# Nanobody variants against an Alcaligenaceae chemotaxis protein

Target, a chemotaxis protein from Alcaligenaceae (possibly one domain of it): MTTPAPMNRQQRRQLEQQRARQRAQRRVERPVHIPMMRKLRDQISLDMHLALARLRTAPHDDARTDLASTIHTVGVAIANNRRFAEELDHLNAGAEALQAYAASAPLTDEQLAVLAHTCAVIDTILGLIDVPTLWQAEKVAIALVRQQRAAQEQRA

Starting nanobody, numbered sequentially rather than by an antibody scheme: QVQLVESGGGLVQPGGSLRLSCVASGFTFSPDNPAVPGWFRQAPGKEREGLSLIDAGPDGETSYSDSVKGRFTISRDNAKNTVYLQMNSLKPEDTAVYYCVAYILRGGRIYQYWGQGTQVTVSS

Here is the predicted structure of the unmutated complex.
Amino acid sequence: MTTPAPMNRQQRRQLEQQRARQRAQRRVERPVHIPMMRKLRDQISLDMHLALARLRTAPHDDARTDLASTIHTVGVAIANNRRFAEELDHLNAGAEALQAYAASAPLTDEQLAVLAHTCAVIDTILGLIDVPTLWQAEKVAIALVRQQRAAQEQRA
Amino acid sequence: QVQLVESGGGLVQPGGSLRLSCVASGFTFSPDNPAVPGWFRQAPGKEREGLSLIDAGPDGETSYSDSVKGRFTISRDNAKNTVYLQMNSLKPEDTAVYYCVAYILRGGRIYQYWGQGTQVTVSS
């Protein structure tokens, strides 16, 4: 089989989103002050708030993972900056709330409040850091989470 | 207490090579300890620039900034708890203080550690 089946509308939309992320990652490596940078920040914020909204209504593994990935990415981006020390504490509280969340158990109202505050703090940070810093942080966060999952699977 | 100690900097002519080492103590680079060590540099009057990262897990994935890709190679030796940066085809614009960095995920928290830096000067 050499020719894939035609994609449906949802698959085309997902592919377009992935292509947009890849283009944004490439442009993040070129320090540019243009609408593409703003679109990347807006997309990160939108994805984050959508993930939080999904966690409020029902447990969703993708939403938990997406939110944790964003928290860790921004946490790495500000980890070496004393200006953001208080914000890092808030991000760590959000990460701990997600880590305490069992895969099958819904978040408590307290955990959701911590996460909502974390998301508001992240929105502020996204307006204050540059795009190349975010791109490097994303690579680190992905690697850290992957190593953590591998270690957990070995114990299972 | 986690410490990172760089060595191997110095004066080198354009086109030359240097190998930097970063020895960690208070933490072990292993597949069981999620960590991403790497290298940054800071030239006079410029912001710190990330150069290279290496996944300390079993796959050892690496990444490089465009400014050094093809010229610099990051590697690790977990038995020696050491990360290396091999720098080839050095240019005057590579003159900077080079820092070892490590990101560590433990207990749901991200910790970042920096070495004190080692000077690299590329000059005729």

Every structure and outcome here is a computed prediction, and none is a laboratory measurement.

1. G107D appears to improve predicted binding to the target. In the binder's CDR3 loop, glycine 107 only grazes target E96 and Q99, and the aspartate grazes Q99 alone. These contacts do not explain the gain, although replacing a flexible glycine may steady the loop. This variant becomes the running best.

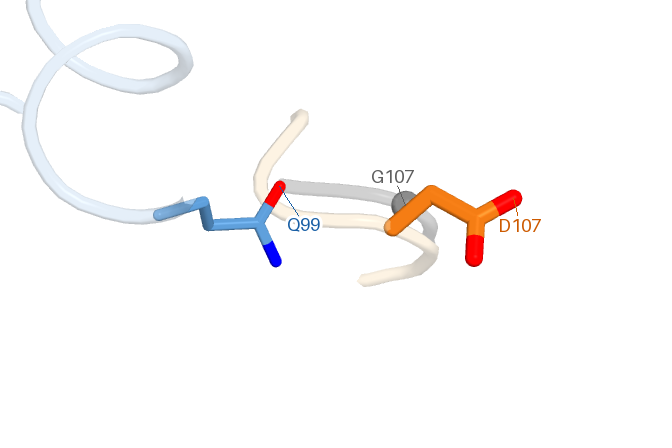
G107D beside target Q99, with the old side chain in gray, the new one in orange and target residues in blue. Throughout, dashed lines are the polar contacts of just the one model drawn; a bond that most other predictions lack is treated as absent in the text.

2. A56Q likely leaves modelled complex formation about the same. Alanine and glutamine at this CDR2 position both just brush target Q147, so the longer side chain finds no new partner. Elsewhere, binder P34 loses its packing against target L144, and binder G108 its backbone hydrogen bond to target H72, at no evident cost. Alanine stays.

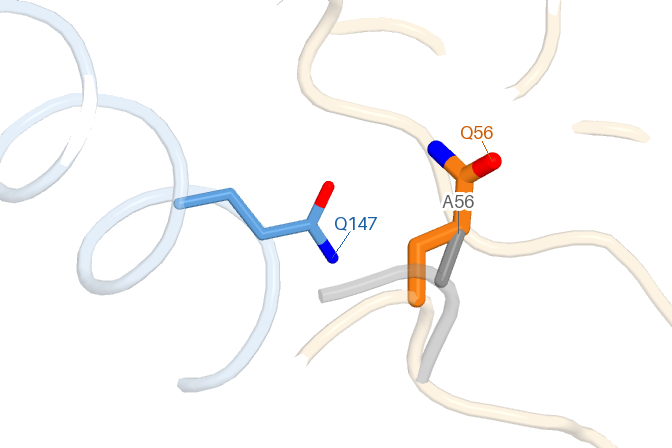
A56Q next to target Q147.

3. Seemingly, the P34Q variant's predicted affinity is far lower than that of the running best. Proline 34, in CDR1, rests against target L144, Q147 and Q148. With glutamine, the binder cannot be placed reliably, so there are no new contacts to interpret. The proline ring restricts the backbone and may hold the loop in shape against this helix. The change is dropped.

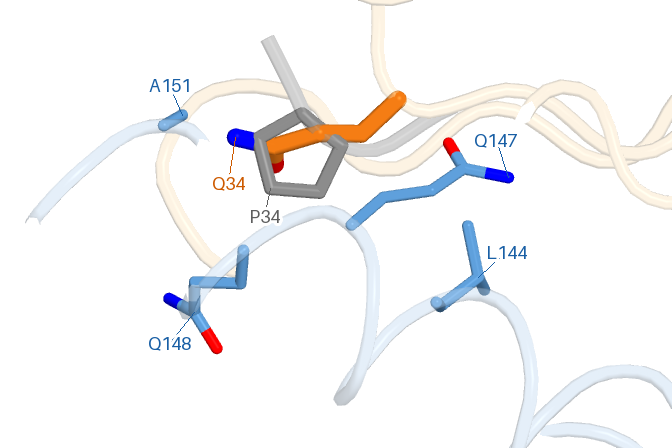
P34Q with target L144, Q147, Q148 and A151.

4. Here is the prediction for P34N: binding is sharply down. Proline's packing on the target helix gives way to an uncertain arrangement of the two chains. Asparagine is shorter than glutamine, so excess length alone is unlikely to explain the loss with either amide. Proline is kept.

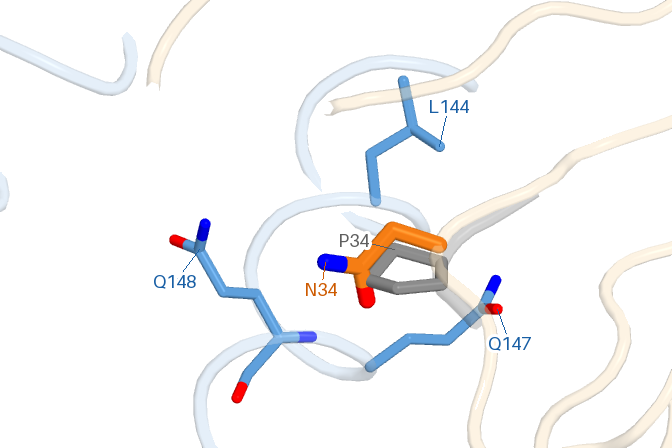
P34N laid onto the earlier design's pose, near target L144, Q147 and Q148.

5. With P34Y, the binder is predicted to bind the target much less tightly. Tyrosine offers a broad ring that could in principle cover proline's partners, yet no dependable complex emerges. An aromatic surface apparently cannot substitute for a compact ring tied into the backbone. The running best stands.

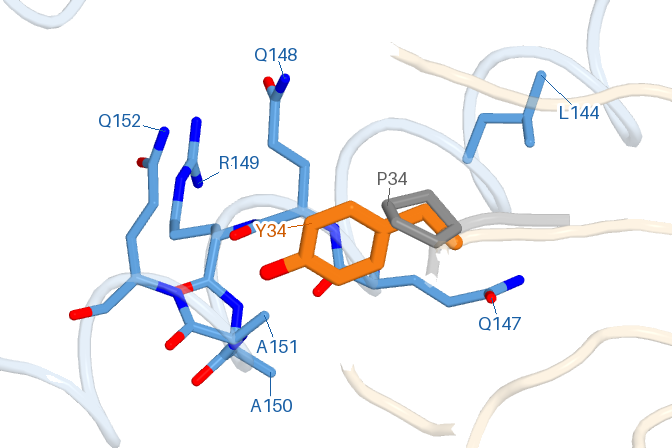
P34Y superimposed on the earlier design's pose, with target L144 and Q147 through Q152.

6. L105V appears to impair predicted binding severely. Leucine 105, in CDR3, lies against target L144 and Q148, the same patch that binder P34 uses. The valine variant has no trustworthy placement. Valine is also hydrophobic, but it is shorter and branches nearer the backbone, so reach and shape probably matter here. Leucine stays.

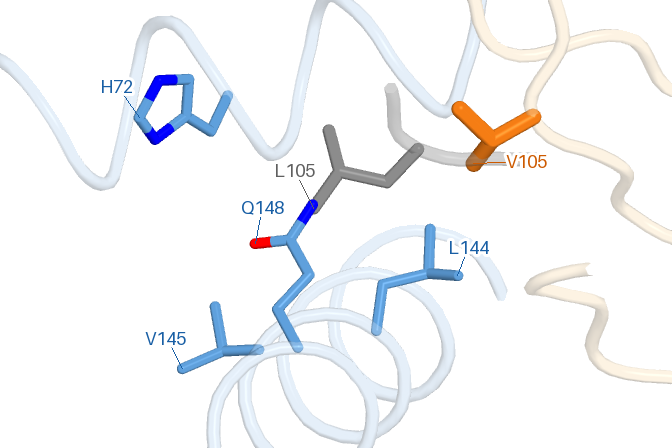
L105V among target H72, L144, V145 and Q148.

7. P34L likely disfavors complex formation, and by a large predicted margin. Leucine might seem a natural partner for target L144, which the proline contacts, but the binding geometry becomes uncertain. This suggests that the position needs more than a nonpolar side chain. The change is not carried forward.

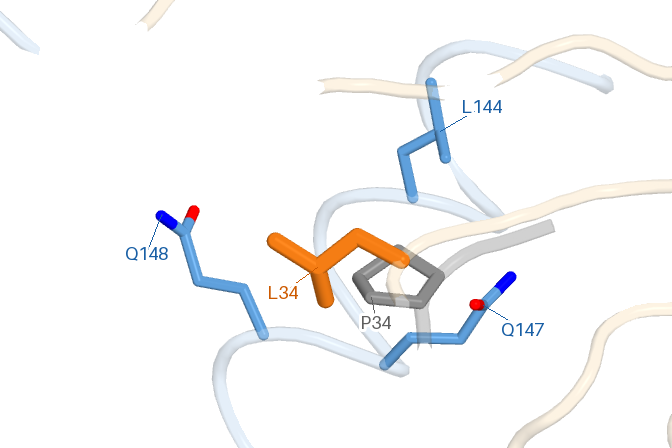
P34L facing target L144, Q147 and Q148.

8. Compared with the running best, the Y103I variant seems to have a far lower computed affinity. Tyrosine 103, in CDR3, packs against target V76 and V140, bridging two helical segments. With isoleucine, no clear binding mode is found, perhaps because the smaller, branched side chain cannot span both valines. Tyrosine is retained.

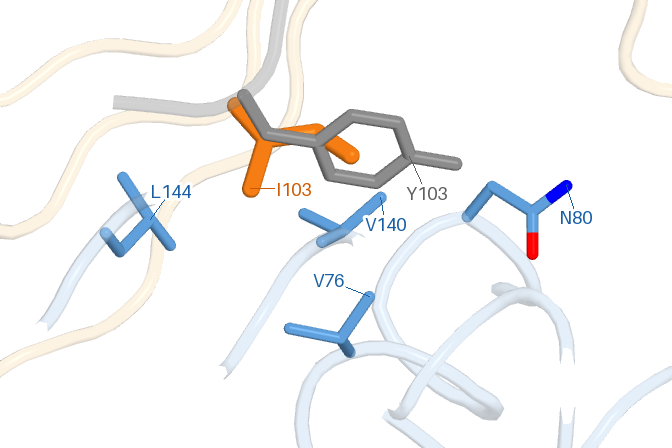
Y103I with target V76, N80, V140 and L144.

9. The call for P34T is that predicted binding is steeply down. Where proline meets target L144, Q147 and Q148, threonine leaves the complex poorly defined. Amide, aromatic, aliphatic and small hydroxyl side chains all fare badly here, which points to proline's particular shape or backbone constraint. The running best is unchanged.

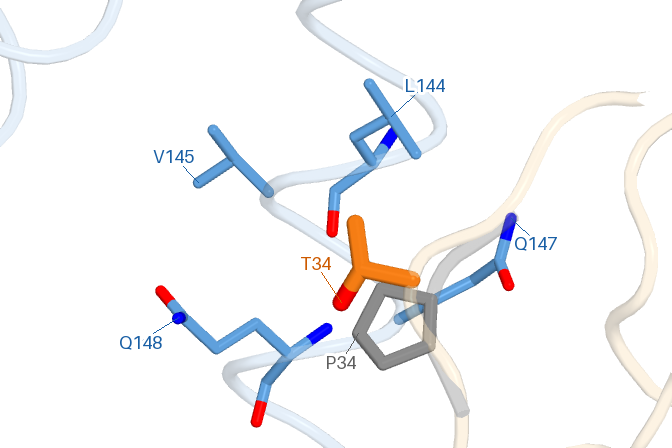
P34T placed on the earlier design's pose, beside target L144, V145, Q147 and Q148.

10. With D55A, the binder is expected to bind about as tightly as before. In the running best, this CDR2 aspartate makes a hydrogen bond to target Q147, whereas alanine only skims target A143 and Q147. The bond seems to be worth little on balance, possibly because polar groups must give up water to form it. With no gain, aspartate stays.

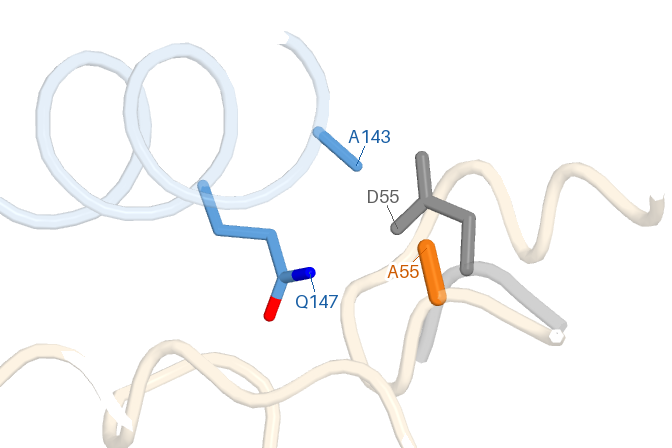
D55A near target A143 and Q147.

11. R109Q appears to weaken modelled binding. Arginine 109, in CDR3, leans on target N92, and the glutamine variant cannot be positioned with confidence. In the starting design this arginine also forms a salt bridge with target E96, so losing either length or positive charge could be responsible. Arginine is kept.

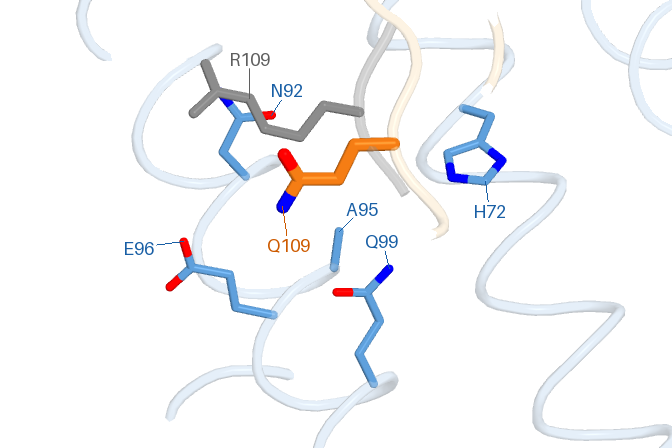
R109Q with target H72, N92, A95, E96 and Q99.

12. D59S likely favors complex formation, according to the prediction. Aspartate 59, in CDR2, has no consistent partner on the target, while serine lightly touches target R146. Binder D55 gains packing against target A143, and binder G108 loses its backbone hydrogen bond to target H72. The benefit may be indirect, arising from how CDR2 settles. D59S joins G107D in the running best.

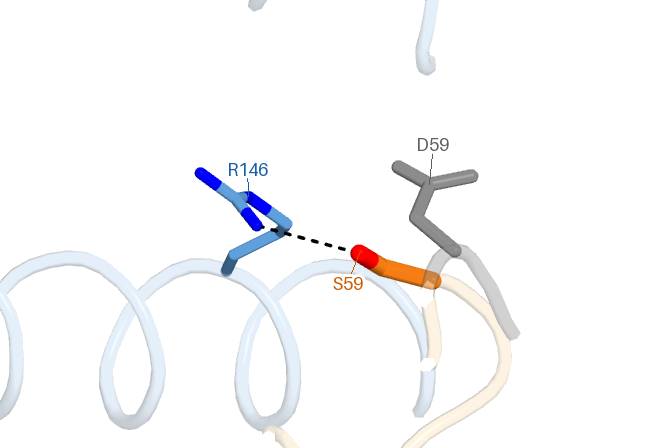
D59S beside target R146.

13. Seemingly, the D55S variant's predicted affinity is lower than that of the new running best. Aspartate 55 now packs against target A143 and Q147, hydrogen bonds to Q147 and forms a salt bridge with target R146. Serine keeps only the hydrogen bond. A new backbone hydrogen bond from binder G57 to target Q147, and packing of binder I110 against target L144, do not compensate. D55A may have been tolerated because the aspartate was doing less in that background, though the replacements also differ. Aspartate remains.

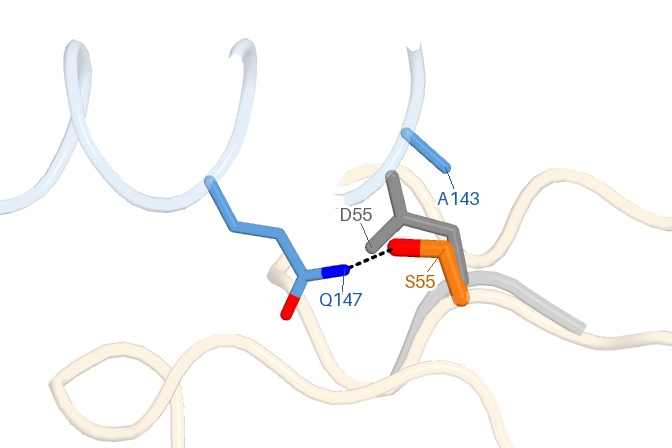
D55S near target A143 and Q147, with the old binder laid onto the new pose.

14. Here is the call for I104L: computed binding is essentially flat. Both isomers make only glancing contact with target L144, and added packing of binder V36 against target A143 brings no clear advantage. Unlike its CDR3 neighbors Y103 and L105, this side chain seems peripheral to the interface. Isoleucine stays.

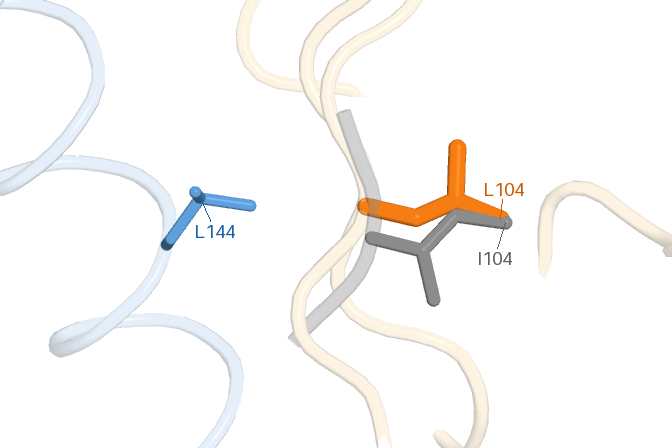
I104L next to target L144.

15. With G108N, the modelled binder appears to hold the target about as tightly. Glycine 108, in CDR3, sits lightly against target H72, A95 and Q99. Asparagine forms hydrogen bonds to H72 and the backbone of A95, but the cost of shedding water or adjusting the loop may cancel their value. Glycine is retained.

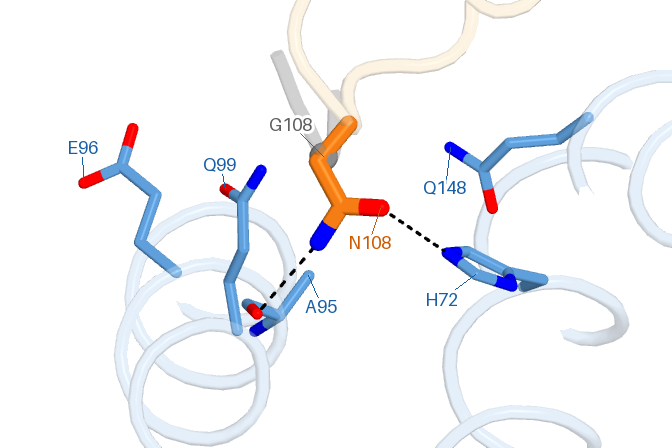
G108N among target H72, A95, E96, Q99 and Q148.

16. Q112L appears to improve predicted binding greatly. Glutamine 112, in CDR3, rests on target N80, while leucine covers both A79 and N80, and its nonpolar surface plausibly suits the alanine's methyl group. Elsewhere, binder framework residue R48 gains a hydrogen bond to the backbone of target N80, binder G108 regains its backbone hydrogen bond to target H72, and binder R109 packs against target E96. The whole loop may therefore sit better. The change is carried forward.

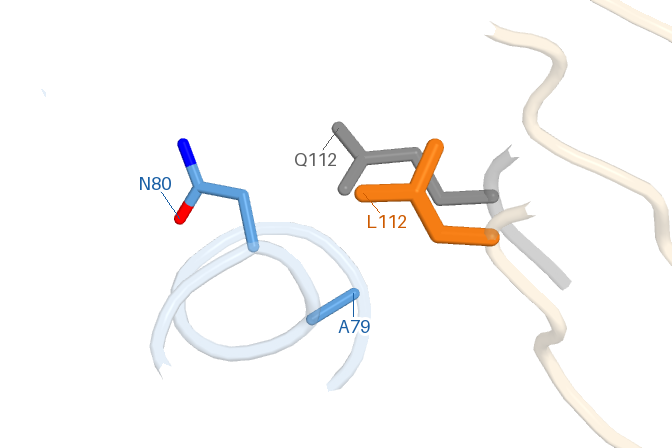
Q112L with target A79 and N80.

The best design overall combines G107D, D59S and Q112L. It is predicted to bind far better than the start, with a confidently modelled interface.

Final sequence: QVQLVESGGGLVQPGGSLRLSCVASGFTFSPDNPAVPGWFRQAPGKEREGLSLIDAGPSGETSYSDSVKGRFTISRDNAKNTVYLQMNSLKPEDTAVYYCVAYILRDGRIYLYWGQGTQVTVSS

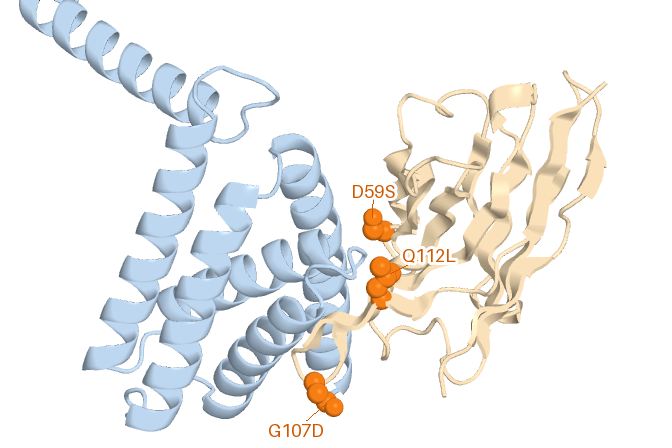
The whole final complex, with the target in pale blue, the binder in pale orange and the side chains from G107D, D59S and Q112L as orange spheres.

For this target, the predictions favor closely fitted packing against its helices. The binder does best with proline at 34 and leucine at 105 around target L144 and Q148, a tyrosine ring at 103 across target V76 and V140, and leucine at 112 against target A79 and N80.

Around that core, they favor complementary charges: binder D55 and E61 pair with target R146, and binder R109 with target E96. Serine at binder position 59 and aspartate at 107 also help, despite little direct contact.

The changes to avoid, on these predictions, are replacing the binder's P34, shrinking L105 or Y103, and removing the charge from R109 or from a salt-bridged D55. Extra hydrogen bonds, as at binder position 108, do not by themselves promise tighter predicted binding.